Nanobody variants against a DUF6966 domain-containing protein

The target is a DUF6966 domain-containing protein from Pseudomonadota, possibly a single domain of it.

Target sequence: MTELQQIQALLSRMADLLELAAQTDWASALERHREDLAATPELTKARILAMYGGMGSLNDLVLYKDHQPLPRENNEFDELRVRLYELCRAS

Starting nanobody (both chains are numbered sequentially, with no antibody scheme): QLQLVESGGGLVQAGGSMRLSCAASGFSNIKLMGWHRQAPGKQRELVAKILFDRPTYDDSVKGRFTISRDNTKNTVYLQMNSLKVEDTAVYYCAALAYSGGKTPYYWGQGTQVTVSS

Folding the sequences together gives this model.
């Protein structure tokens, strides 16, 4: 898998988890980046990295359903979040 | 060998304080350290974590617990204040490292925290 294909796969899986947790605005944002990545890869990676900063950022999210945290999904989301950051930063 | 070793657990009265420590050895490139807990008959749940430089807390512990990390020692701490009986659980240290494009989660053996009324 190419680097861009790996980033797209991470964005897709993260968006699925966000939808499960009713975080539809975040899911839509990640899906838009997935769609833009091939055409404007450097700009899109920069926009992805910008999501990790500050209060209320991607880095602050915890996944809930029906007011209960989703432990396994949160652990997976942590793994995906770290991989996405490292792939975007390394380029 | 990769190890997470928890310490600092024990018995404390409600309203009291306790500090947990977890030392990571054999790891490189740790991106997340944190604490989860499991009460009898419940799933293991997040208590607090530091991902990169950002702490995140479960709502049930906000304002009472503080997580901190000493990057020079690869050690994470959990300061627990205003303890309640419902905080009784086995507390597990967790770490997530990045190596070769992989980010496996690692767990300690756990330390018992018991809060008595």
């Amino acid at each position: 898998m190419t680097e861009l294909q790996q980033i797209q796969a991470l964005l897709s899986r993260m968006a699925d988890l966000l939808e499960l947790a009713a975080q539809t605005d975040w899911a839509s944002a990640l899906e838009r980046h997935r769609e833009d990545l091939a055409a404007t890869p450097e700009l899109t990676k920069a926009r992805i990295l910008a999501m990790y900063g500050g209060m209320g950022s991607l880095n602050d999210l915890v996944l809930y359903k029906d007011h209960q945290p989703l432990p396994r999904e949160n652990n997976e989301f942590d793994e995906l979040r770290v991989r996405l950051y490292e792939l975007c930063r390394a380029s | 060998q990769l190890q997470l070793v928890e310490s600092g657990g024990g018995l404390v009265q409600a309203g009291g304080s306790m500090r947990l420590s977890c030392a990571a050895s054999g790891f490189s490139n740790i991106k997340l350290m944190g604490w989860h807990r499991q009460a009898p008959g419940k799933q293991r749940e997040l208590v607090a974590k530091i991902l990169f430089d950002r702490p995140t807390y479960d709502d049930s512990v906000k304002g009472r617990f503080t997580i901190s990390r000493d990057n020079t020692k690869n050690t994470v701490y959990l300061q627990m204040n205003s303890l309640k009986v419902e905080d009784t659980a086995v507390y597990y240290c967790a770490a997530l490292a990045y190596s070769g494009g992989k980010t496996p989660y690692y767990w300690g053996q756990g330390t018992q925290v018991t809060v008595s009324s």

All structures here are computed, and each verdict on binding is a prediction drawn from the modelled interface, not a measurement.

Design 1. Y105→W, in CDR3, leaves predicted binding about the same as for the starting nanobody. The tyrosine lies against target N75, D78 and E79 and hydrogen-bonds to D78, whereas the tryptophan touches and hydrogen-bonds to E79 alone. The binder also shifts: its L32 moves from target D78 to E79 and V82, its K31 reaches target Y85, and its F52 leaves target Y52. Gains and losses appear to cancel, and the starting sequence is retained.

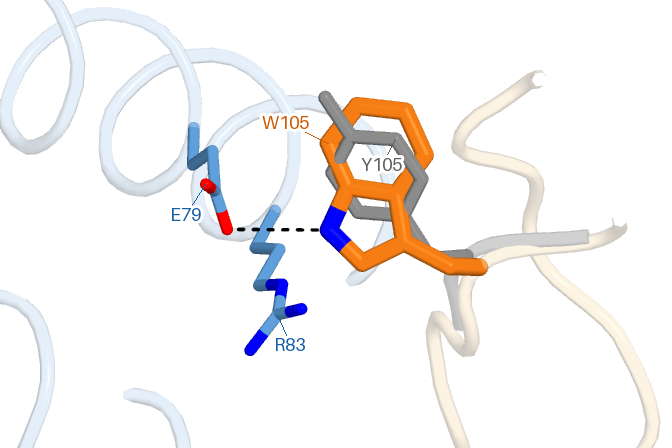
Y105→W with target E79 and R83, the old binder laid onto the new pose; in close-ups the old side chain is gray, the new one orange and target residues blue. In every panel, a dashed line is a polar contact in that particular model; a bond that most other predictions lack is treated as absent in the text.

Design 2. L32→I, in CDR1, gives a better predicted binder than the start. Leucine rests against target D78, and isoleucine keeps that contact while also reaching V82, although binder Y105 loses touch with target E79. Branching closer to the backbone probably lets the side chain span two residues one helical turn apart. This becomes the best design so far, and I32 is carried forward.

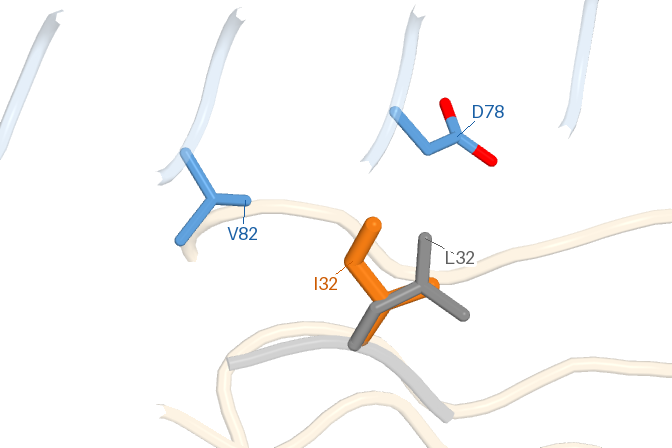
L32→I beside target D78 and V82.

Design 3. K31→I, in CDR1, is expected to leave affinity about level with the best design so far. The lysine contacts target V82 and forms a salt bridge with E86, while sitting near the like charge of R89. With isoleucine the nanobody is modelled in a different pose, where residue 31 meets target A9. The tie therefore says little about how isoleucine would suit the original site, and K31 stays.

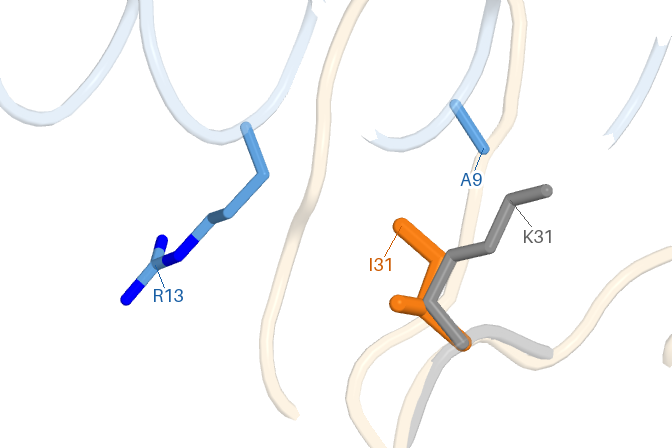
K31→I with target A9 and R13, the old binder superposed on the new pose.

Design 4. K49→H, in CDR2, is predicted to impair binding severely. The lysine lies along target D78 and makes a salt bridge with it, despite the positive R81 nearby. The histidine variant cannot be placed reliably on the target, so it has no contacts to compare. Histidine is shorter and mostly uncharged at neutral pH, which suggests that the site needs the reach or the charge of lysine. K49 is kept.

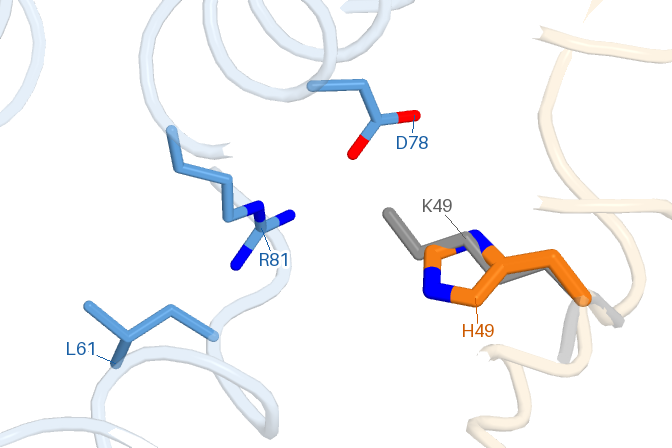
K49→H laid onto the earlier pose, with target L61, D78 and R81.

Design 5. With L51→K, in CDR2, the modelled interaction gets much weaker. Leucine sits against target N59 and R81, and with lysine no dependable binding arrangement emerges. A likely reason is that a neutral, nonpolar side chain can lie along the hydrocarbon part of that arginine, while a second positive charge would be repelled. The substitution is dropped.

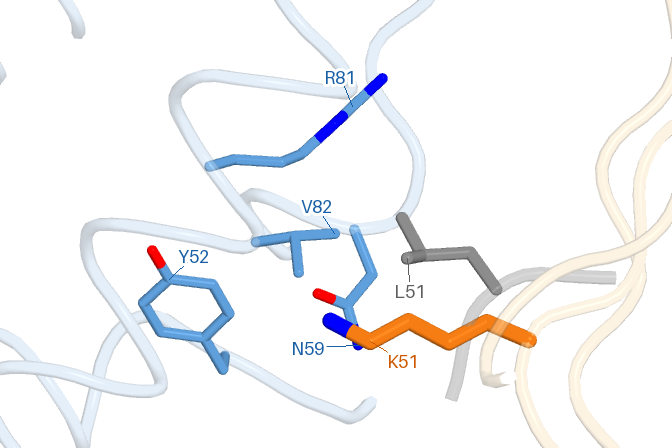
L51→K on the earlier pose, among target Y52, N59, R81 and V82.

Design 6. G101→D, in CDR3, makes no appreciable difference to predicted binding. The glycine backbone hydrogen-bonds to target R83. Aspartate only grazes that arginine and forms no salt bridge, despite the opposite charges, and binder T103 loses its packing against target E79 and V82. The added charge brings no evident benefit, so G101 remains.

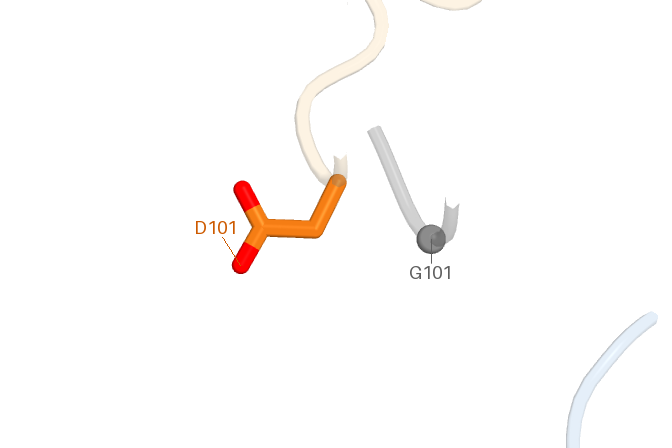
G101→D, with no target residue near enough to be drawn.

Design 7. G101→A yields a far poorer predicted binder than the best design so far. Where glycine offers its backbone hydrogen bond to target R83, the alanine variant has no trustworthy placement at all. Glycine can adopt backbone shapes that other residues resist, but a strict need for it would not fit the tolerance of the larger aspartate. The contacts leave this result unexplained, and glycine is retained.

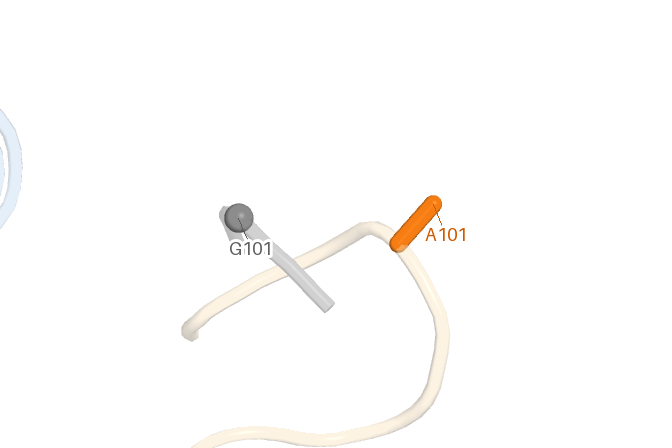
G101→A laid onto the earlier pose, with no target residue in drawing range.

Design 8. R54→Y, in CDR2, is expected to reduce affinity sharply. The arginine touches target G54, in a loop, and forms a salt bridge with target D60. The tyrosine variant does not settle into a credible complex. The substitution both removes a charge and introduces a rigid ring, and this design alone cannot tell which matters. R54 stays.

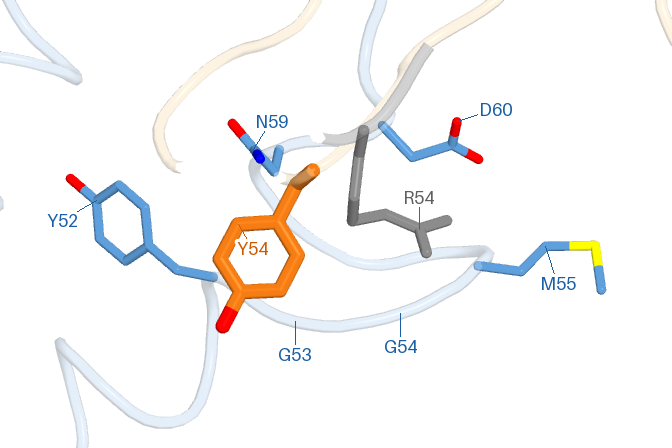
R54→Y with target Y52, G53, G54, M55, N59 and D60.

Design 9. With K31→W, the modelled interface deteriorates greatly. Lysine's contact with target V82 and its salt bridge to E86 give way to a complex too uncertain to interpret. Neither isoleucine nor tryptophan reliably preserves the original pose, so the lysine may help to orient the nanobody on this helix. It is kept.

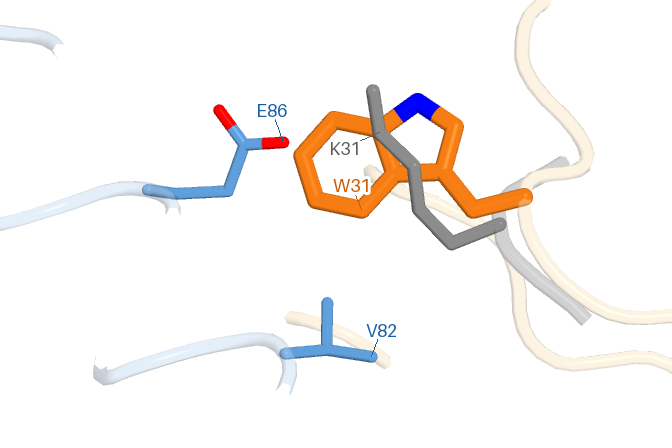
K31→W on the earlier pose, next to target V82 and E86.

Design 10. Y105→W, now made alongside I32, is predicted to improve binding. In this background tyrosine contacts target N75 and D78, with a hydrogen bond to D78. Tryptophan covers N75, D78 and E79 and hydrogen-bonds to both E79 and the backbone of N75. Binder framework residue E45 also comes against target P71. The larger ring plausibly helps by covering more of the helix. Since the same substitution is neutral in design 1, which differs only in having L32, its benefit appears to depend on position 32. L32→I + Y105→W is now the best design so far.

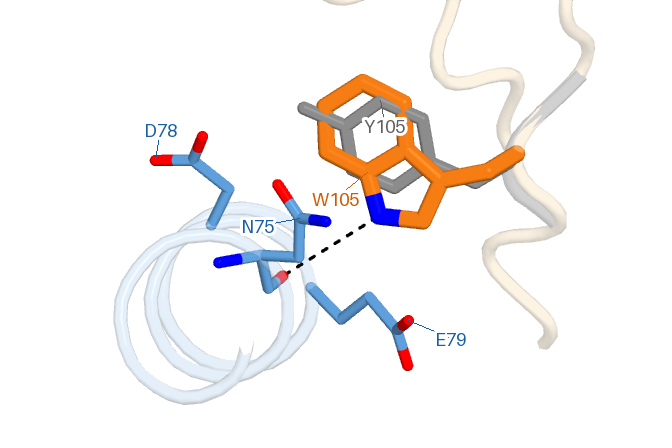
Y105→W against target N75, D78 and E79.

Design 11. R54→S leaves the modelled interaction about as strong as before. Arginine contacts target D60 and pairs with its charge, while serine only brushes N59 and D60. The salt bridge thus seems dispensable, at least in this background, and the loss with tyrosine in design 8 more likely reflects the bulk or shape of the ring. Serine offers no gain and is not carried forward.

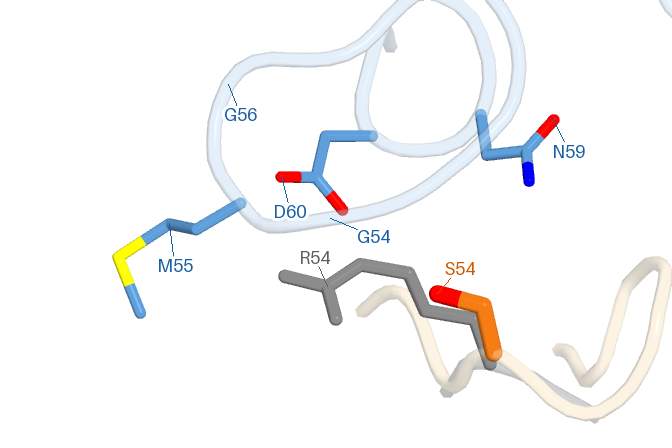
R54→S with target G54, M55, G56, N59 and D60.

Design 12. A97→V, in CDR3, is expected to enhance affinity. Neither alanine nor valine makes a lasting contact with the target, but the neighbouring binder residue Y98 gains one with target R83. The effect is presumably indirect, with the branched side chain steadying the loop in a shape that presents Y98 well. V97 joins I32 and W105 in the best design so far.

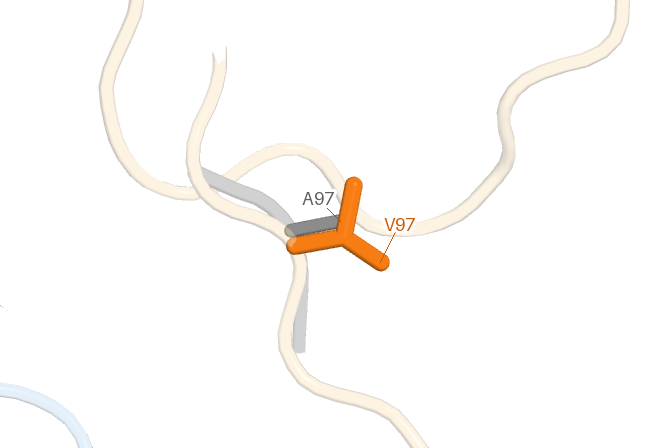
A97→V, with no target residue close enough to show.

Design 13. W105→R produces a poorer predicted binder. Arginine keeps the contact with target N75 and the hydrogen bond to its backbone, and it forms a salt bridge with E79. It lacks, however, the tryptophan's packing against D78 and E79. Even on this acidic patch, a broad ring seems to be worth more than a complementary charge. W105 is retained.

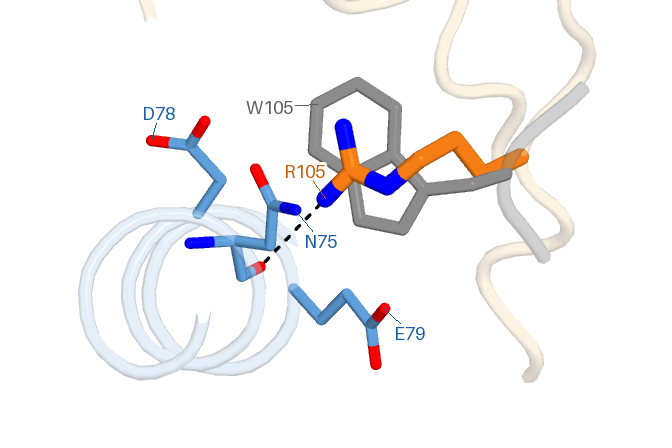
W105→R beside target N75, D78 and E79.

Design 14. After F52→L, in CDR2, the modelled interaction is far weaker. The binder's phenylalanine rests against two target tyrosines, Y52 and Y85, and the leucine variant finds no well-defined position on the target. Leucine is also hydrophobic, so the size and flat face of the aromatic ring are probably what this site favors. F52 stays.

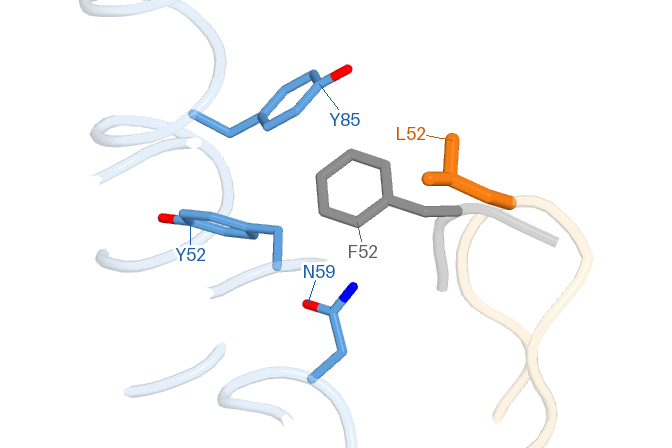
F52→L laid onto the earlier pose, with target Y52, N59 and Y85.

Design 15. L96→V, in CDR3, is predicted to impair binding heavily. Leucine touches target D78, E79 and V82, in the middle of the helical face that binder I32 and W105 also cover. The model gives no firm arrangement for the valine variant. One carbon shorter, valine may fail to reach the helix and leave a gap at the centre of the interface. Leucine is kept.

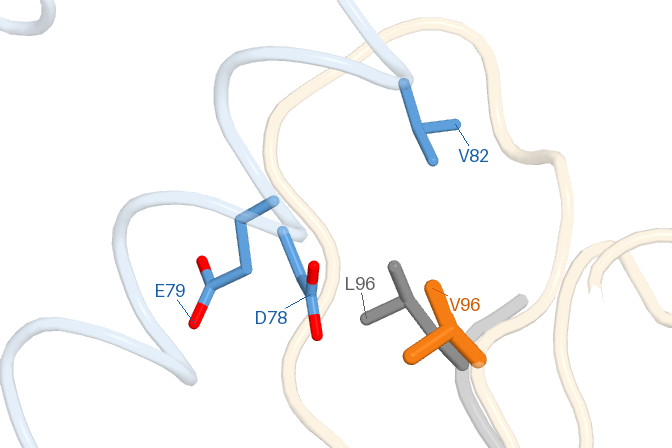
L96→V on the earlier pose, facing target D78, E79 and V82.

Design 16. With T56→K, in CDR2, the modelled interface deteriorates. Threonine has only glancing contact with target N59, D60 and V62. Lysine instead forms a salt bridge with target D78, close to the like-charged R81, and the nanobody shifts. Binder K31, K49 and L51 gain contacts with target Y85, N75 and D78, respectively. In exchange, binder K31 loses its salt bridge to target E86, binder I32 leaves target D78, and binder Q43 leaves target P71. The new ion pair apparently does not repay the rearrangement, and T56 remains.

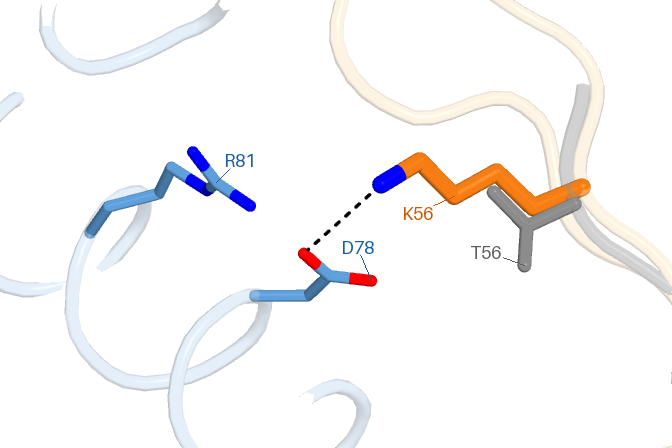
T56→K with target D78 and R81, the old binder superposed on the new pose.

Design 17. I32→K is expected to reduce affinity by a wide margin. Isoleucine bridges target D78 and V82, while the lysine variant cannot be positioned with any certainty. Lysine could in principle pair with D78, but binder K49 already does so and target R81 is nearby. Together with design 2, this suggests that position 32 is best filled by a compact nonpolar side chain. I32 is retained.

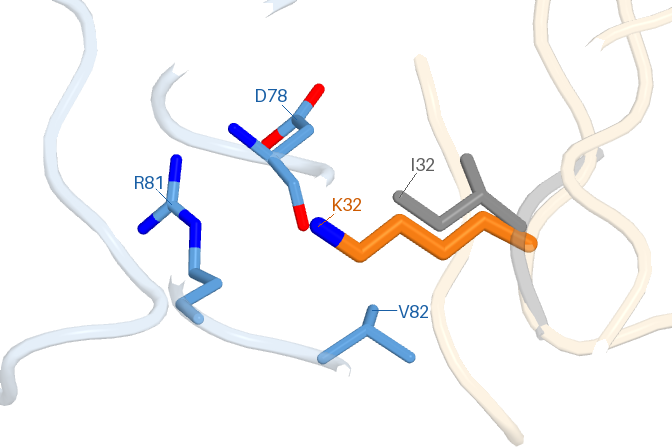
I32→K laid onto the earlier pose, with target D78, R81 and V82.

Design 18. W105→H makes a much poorer predicted binder. Histidine still touches target N75 and E79 and hydrogen-bonds to E79, but the tryptophan's contact with D78 and its hydrogen bond to the N75 backbone are gone. Binder E45 also parts from target P71. The smaller ring probably covers too little of the helix, and like arginine it misses D78. The substitution is dropped.

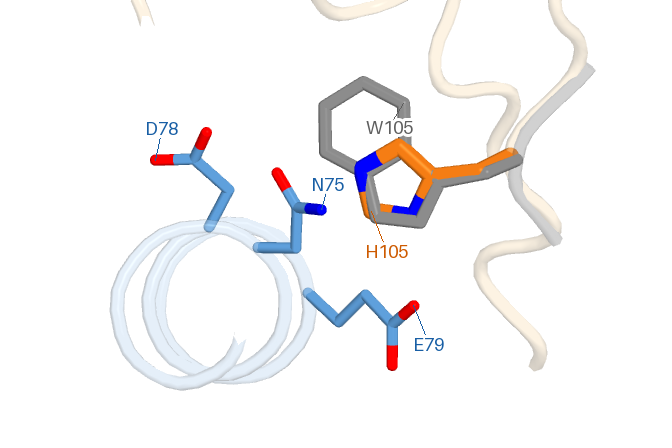
W105→H next to target N75, D78 and E79.

The best of the series is design 12, which carries L32→I + A97→V + Y105→W. It is a far better predicted binder than the starting nanobody, and its interface is modelled with confidence.

Final sequence: QLQLVESGGGLVQAGGSMRLSCAASGFSNIKIMGWHRQAPGKQRELVAKILFDRPTYDDSVKGRFTISRDNTKNTVYLQMNSLKVEDTAVYYCAALVYSGGKTPWYWGQGTQVTVSS

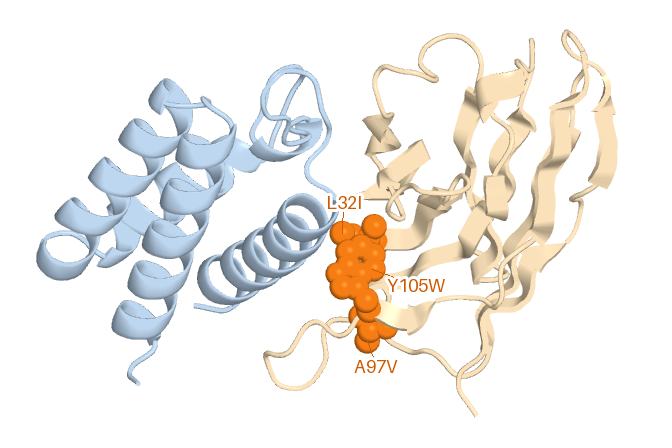
The whole final complex, with the target in pale blue, the binder in pale orange and the side chains that differ from the start as orange spheres.

The predictions favor a binder that covers the target's helical face from N75 to E86 with well-fitted nonpolar and aromatic side chains, even though much of that face is charged. At the centre, binder positions 32 and 96 meet target D78 and V82, with isoleucine preferred at 32 and leucine at 96. Alongside I32, position 105 does best as tryptophan, which spans target N75, D78 and E79. Binder position 52 favors an aromatic ring against target Y52 and Y85, and position 51 favors leucine over lysine beside target R81. Valine at binder position 97 seems to help through the loop, without steady contact of its own.

The models also favor keeping the binder's lysines at 49 and 31, opposite target D78 and E86, while position 54 accepts arginine or a small serine. Binder Y98 and T103 lie against target V82 and R83, and binder Q43, E45, L46, D58 and D59 extend the interface over target V62, Y64, P69 and P71. None of these supporting positions is varied, so their preferences are untested.

The changes to avoid, according to the predictions, are the smaller side chains tried at binder positions 52, 96 and 105, histidine at 49, bulky rings at 31 and 54, alanine at 101, and new positive charges at 32, 51, 56 or 105. A nearby acidic target residue is not enough reason to add a lysine or arginine: both designs that gain a salt bridge this way give up other contacts and are predicted to bind less well.